Interviewer: The target is mitochondrial cytochrome c oxidase subunit 12 from Dikarya: MSDNIELKTVGFDARFPQMNQTKHCFSAYLDYHKCINVKGEDFAPCKVFWRTYNSLCPSAWVEEWDTQRGMY

The starting design is a 90-residue minibinder: DNGHVSLDQILNMAEAAIEVTEEMDMSDKELLFGGKIFVRTMIKEVEKNGLSDKLAKMLKNVLKKAKTLKELLKMMEEVVKEIEKLIANQ

Where do they meet?

Designer: On a largely helical face of the target, where Phe26, Leu30, Trp61 and Trp65 offer hydrophobic surface among the charged Lys23, Asp31, Lys34, Glu64 and Arg69. The binder covers it with its first two helices and the loop between them. All the structures and binding outcomes here come from computation, and none from measurement.

Interviewer: The first candidate changes the binder by p.Val20Phe/p.Glu45Ala. How does it fare?

Designer: It is predicted to bind far more weakly, and has no reliable pose. In helix 1, Val20 rests against the target's Lys23, Phe26 and Ser27, where a phenyl ring may not fit. Glu45, in helix 2, only grazes target Trp61. Crowding is plausible, but the changes cannot be separated.

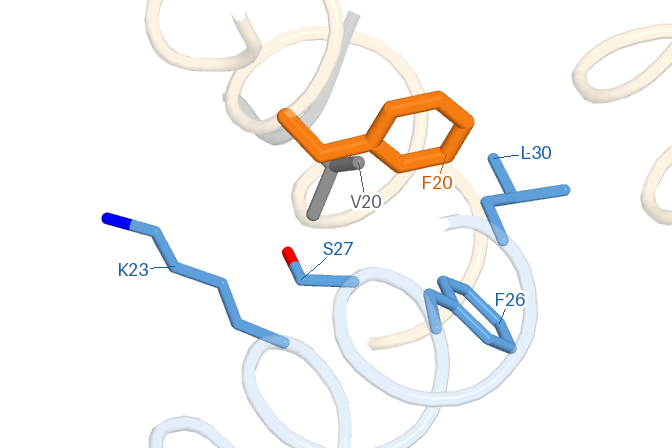
The p.Val20Phe change beside target Lys23, Phe26, Ser27 and Leu30, with the old side chain gray, the new one orange and target residues blue. These views use one predicted model apiece and draw its polar contacts as dashes; the discussion ignores those that don't recur across predictions.

Interviewer: What about p.Phe38Leu?

Designer: It scores about level with the parent sequence, meaning the best design so far, which therefore stays. Phe38, in helix 2, lies against the target's Phe26, Trp61 and Trp65. Leucine keeps Phe26 and Trp65, suggesting that a sizeable aliphatic group can replace the ring.

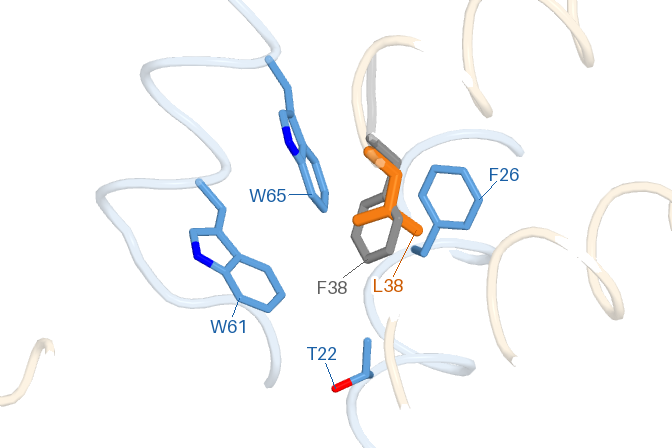
The p.Phe38Leu change with target Thr22, Phe26, Trp61 and Trp65.

Interviewer: And p.Ala16Pro/p.Phe33Asp?

Designer: That candidate is far inferior by the score, with no trustworthy placement. Ala16 normally fits against the target's Thr22 and Lys23, and Phe33 against its Arg69. Proline lacks the backbone NH that helix 1 needs, while aspartate removes an aromatic surface from helix 2. Either could be responsible.

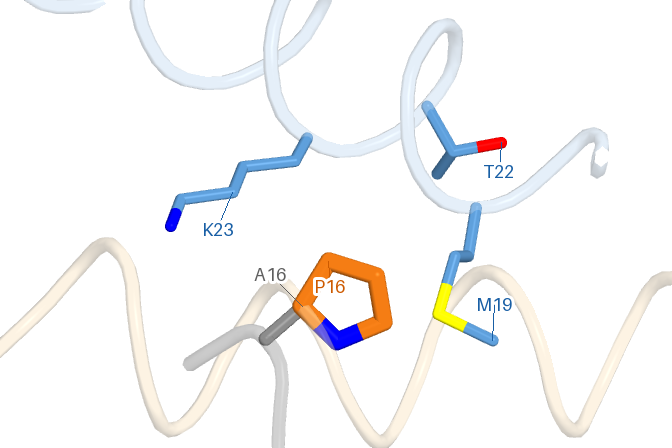
The p.Ala16Pro change near target Met19, Thr22 and Lys23.

Interviewer: What happens with p.Phe33His/p.Arg40Asn?

Designer: Predicted binding is essentially unchanged, and the parent sequence stays. His33 loses the contact with target Arg69. Further along helix 2, Arg40's hydrogen bond to target Gln68 gives way to one from Asn40 to target Glu64. Neither original contact looks indispensable, although a gain could mask a loss.

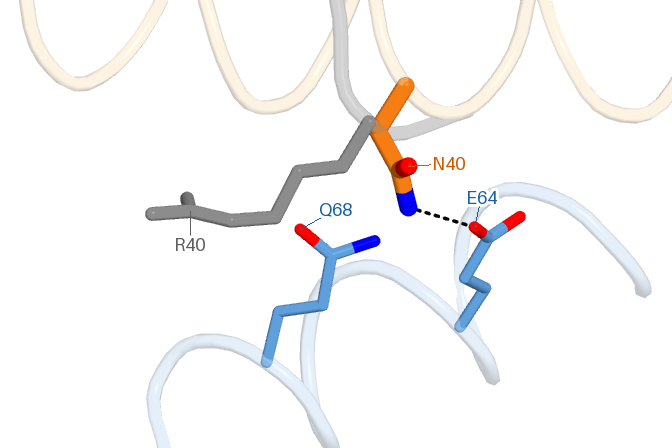
The p.Arg40Asn change with target Glu64 and Gln68.

Interviewer: How does p.Met26Trp/p.Glu45Trp do?

Designer: It is predicted to bind more weakly, and its pose is uncertain. The binder's Met26 nestles from the loop against target Leu30 and Lys34, while Glu45 sits at the fringe of target Trp61. A rigid indole might be awkward in either place.

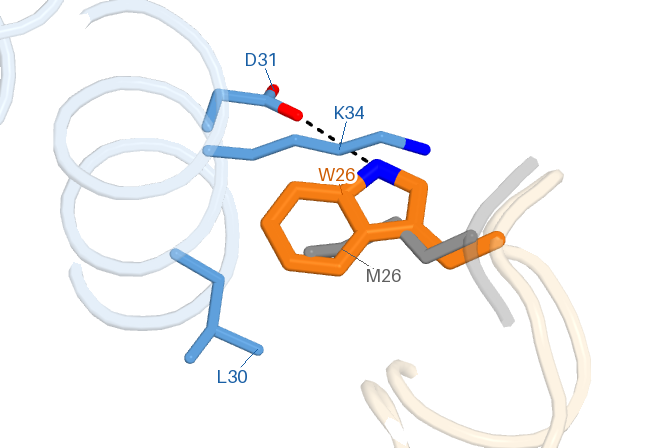
The p.Met26Trp change beside target Leu30, Asp31 and Lys34.

Interviewer: And p.Glu19Lys/p.Phe38Arg?

Designer: Predicted binding is far weaker, with no dependable pose. Glu19, in helix 1, forms a salt bridge with target Lys23, so lysine would turn attraction into repulsion. Arg38 would bring a charge into the target's aromatic cluster. Both look costly, though their shares are unknown.

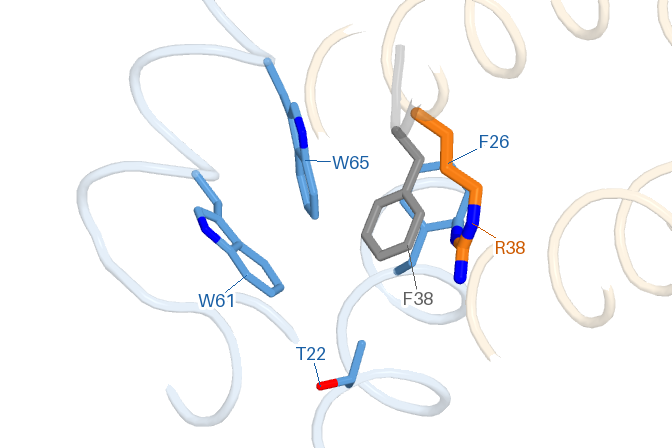
The p.Phe38Arg change with target Thr22, Phe26, Trp61 and Trp65.

Interviewer: What does p.Asp1Glu/p.Glu30His do?

Designer: The score hardly moves, so neither change is kept. Neither the binder's first residue nor position 30 in helix 2 holds a steady target contact, before or after, which probably explains it.

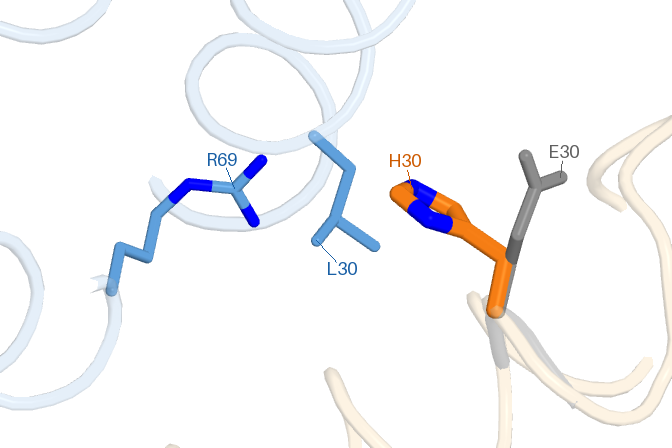
The p.Glu30His change near target Leu30 and Arg69, with the old binder superimposed on the new pose.

Interviewer: How about p.Lys48Arg?

Designer: Again, predicted binding is about the same, and the parent sequence stands. This helix 2 position keeps its positive charge, and neither side chain engages the target consistently.

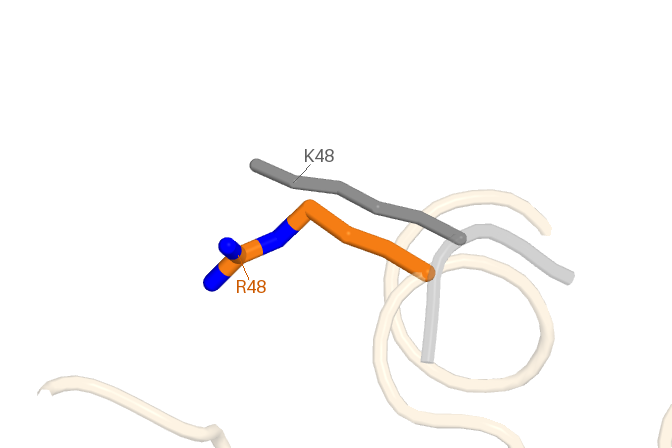
The p.Lys48Arg change, with no target residue close enough to draw.

Interviewer: And p.Gly34Met?

Designer: This candidate is predicted to bind far more tightly and becomes the parent sequence. Gly34, in helix 2, merely brushes the target's Phe26 and Leu30. Methionine packs against target Tyr29, Leu30 and Arg69. I infer that its flexible, nonpolar chain fills space glycine left empty, and it also suits a helix better. Elsewhere, the binder's Asp25 gains a salt bridge to target Lys34, while Phe38 loses contact with target Trp61.

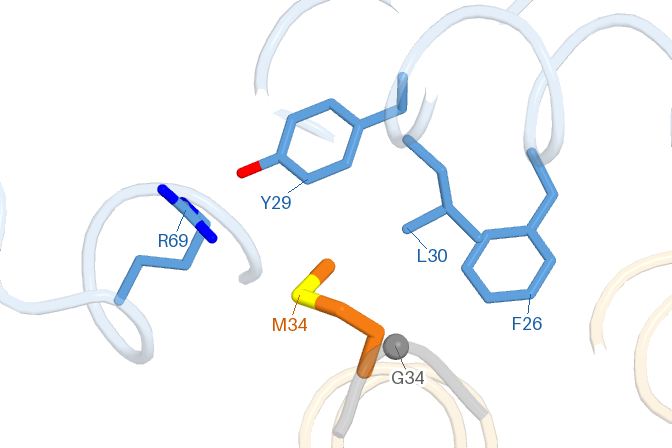
The p.Gly34Met change with target Phe26, Tyr29, Leu30 and Arg69.

Interviewer: What comes of p.Met13Ile/p.Ala16Glu?

Designer: It is inferior by the score to the new parent sequence. Met13, in helix 1, reaches target Thr22 and Trp61, but isoleucine retains only Trp61. Glu16 keeps alanine's contacts with target Thr22 and Lys23 without forming a salt bridge. The cost may be lost reach, a carboxylate in close quarters, or both.

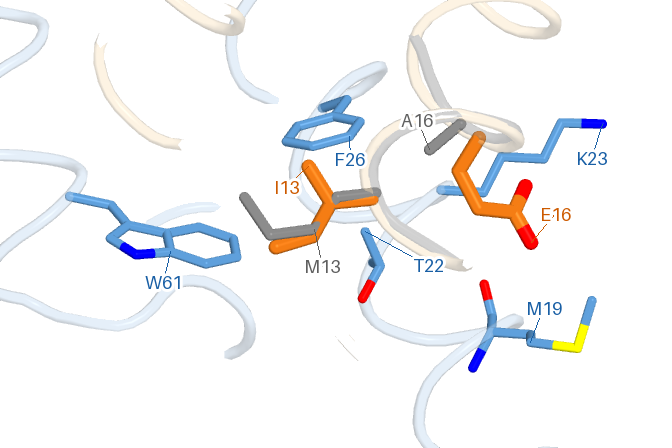
The p.Met13Ile/p.Ala16Glu changes with target Met19, Thr22, Lys23, Phe26 and Trp61.

Interviewer: And p.Asp25Trp?

Designer: Weaker binding is predicted. This loop residue keeps its backbone hydrogen bond to target Lys34, but tryptophan cannot make aspartate's salt bridge and adds no packing in return. That suggests the negative charge is useful here.

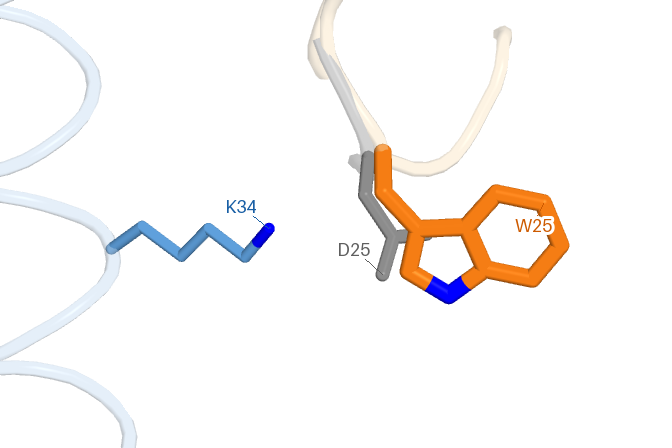
The p.Asp25Trp change beside target Lys34.

Interviewer: What about p.Val20Ile?

Designer: By the score, it is inferior. Isoleucine touches the same target residues as valine, Lys23, Phe26 and Ser27, so the contacts alone do not explain the drop. A space too tight for extra bulk would fit both this and the earlier phenylalanine candidate.

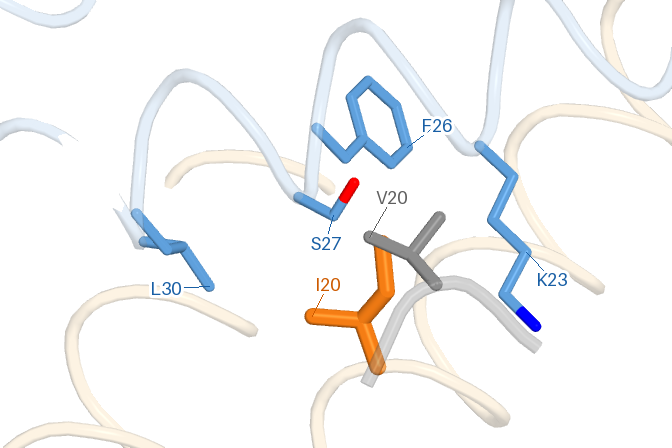
The p.Val20Ile change with target Lys23, Phe26, Ser27 and Leu30.

Interviewer: How does p.Glu15Gln/p.Met24Lys compare?

Designer: It is superior by the score, and both changes enter the parent sequence. In helix 1, Glu15 has no stable contact at this stage, whereas neutral Gln15 packs against target Met19. In the loop, Met24 leans on target Ser27, Leu30 and Asp31. Lys24 still packs against Ser27, hydrogen-bonds to it, and forms a salt bridge with Asp31. An amine seems well matched to that polar pair, but neither change can take sole credit.

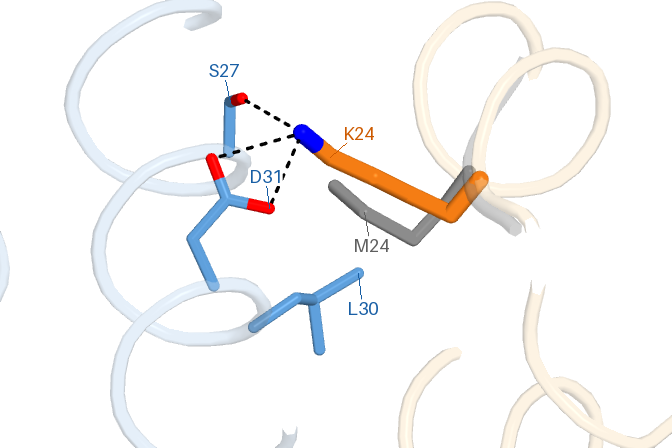
The p.Met24Lys change with target Ser27, Leu30 and Asp31.

Interviewer: And p.Leu31Val?

Designer: That one is predicted to bind more weakly. The binder's Leu31, in helix 2, only skims target Leu30. Valine loses that touch, although the binder's Lys24 now packs there. So small a contact explains little; valine's poorer helix propensity or altered packing within the binder may matter more.

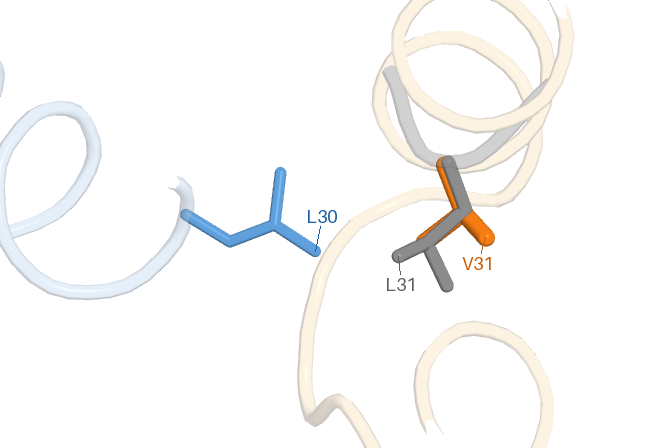
The p.Leu31Val change near target Leu30.

Interviewer: What about p.Gly50Pro?

Designer: It scores much the same as the parent sequence and is not adopted. Neither residue makes lasting target contact from this loop, which apparently tolerates proline's rigidity.

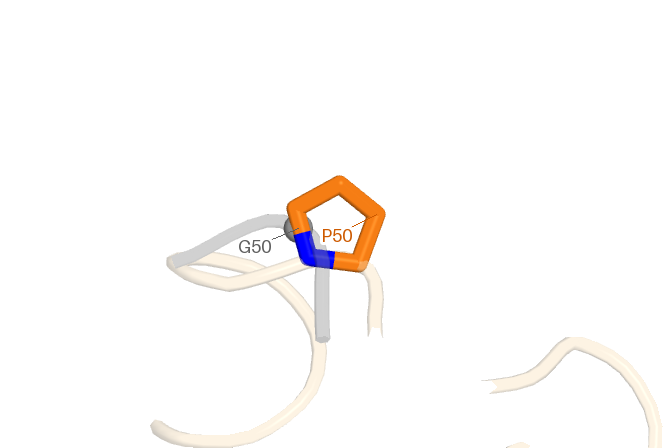
The p.Gly50Pro change, with no target residue near enough to show.

Interviewer: And p.Asp1Ser/p.Ala17Gly?

Designer: There is no clear shift in predicted binding, so the parent sequence remains. Position 1 still has no steady partner. In helix 1, Ala17 packs against target Phe26, which glycine scarcely reaches. The binder's Met13 and Ala16 also lose Phe26, and Val20 loses target Leu30. The contacts do not explain why those losses cost so little.

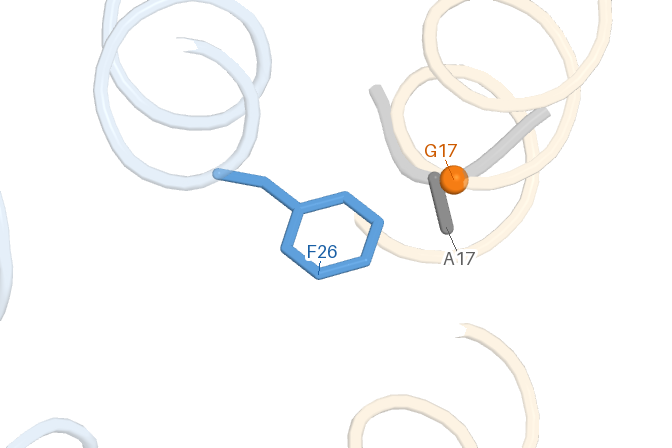
The p.Ala17Gly change beside target Phe26.

Interviewer: What happens with p.Asn12Asp/p.Phe38Val?

Designer: The candidate is predicted to bind far more weakly. In helix 1, Asn12's packing against target Met19 is replaced by a hydrogen bond from Asp12 to target Asn20. Phe38 now spans target Phe26, Leu30 and Trp65, but valine reaches only Phe26. Other contacts shift too: binder Met13 loses target Phe26 and Ala16 loses target Thr22 and Lys23, while binder Glu23, Glu30 and Phe33 gain target Lys34, Asn37 and Gln68, respectively. Since leucine was tolerated earlier, valine may be too short, though Asp12 could contribute.

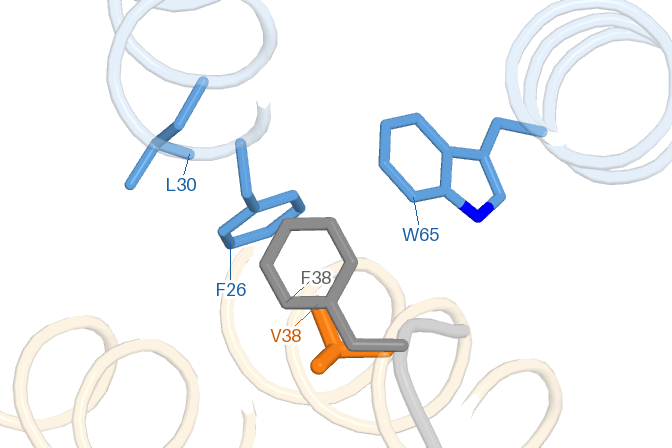
The p.Phe38Val change with target Phe26, Leu30 and Trp65.

Interviewer: Which design is best overall?

Designer: The one carrying p.Glu15Gln/p.Met24Lys/p.Gly34Met. It is far superior to the start by the score, and its interface is predicted with confidence.

Its sequence is: DNGHVSLDQILNMAQAAIEVTEEKDMSDKELLFMGKIFVRTMIKEVEKNGLSDKLAKMLKNVLKKAKTLKELLKMMEEVVKEIEKLIANQ

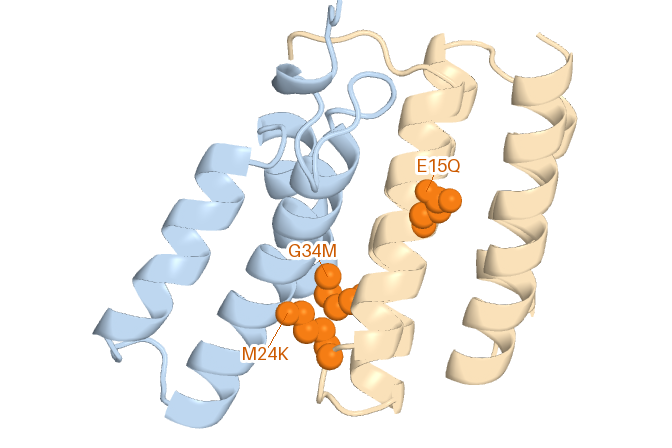
The final complex, with the target pale blue, the binder pale orange and side chains that differ from the start as orange spheres.

Interviewer: What does this target want from a binder?

Designer: The predictions favor a well-filled hydrophobic center. The clearest gain is methionine at binder position 34, against target Tyr29, Leu30 and Arg69. Position 38 suits a large nonpolar group, phenylalanine or leucine, against target Phe26 and Trp65. Binder Met13, Ile37 and Thr41 help cover the target's tryptophans, and Met26 covers its Leu30. Valine is preferred at 20 and leucine at 31, while alanine is the safest choice at 16.

Around that center, the predictions favor complementary charges: binder Glu19 and Glu23 for target Lys23, Asp25 near target Lys34, and Lys44 for target Glu64. Lys24, facing target Ser27 and Asp31, is favored together with Gln15 against target Met19.

They argue against extra bulk at binder position 20 and tryptophan at 25. With less certainty, because these came in pairs, they also discourage proline or glutamate at 16, isoleucine at 13, a positive charge at 19, tryptophan at 26, and short or charged side chains at 38.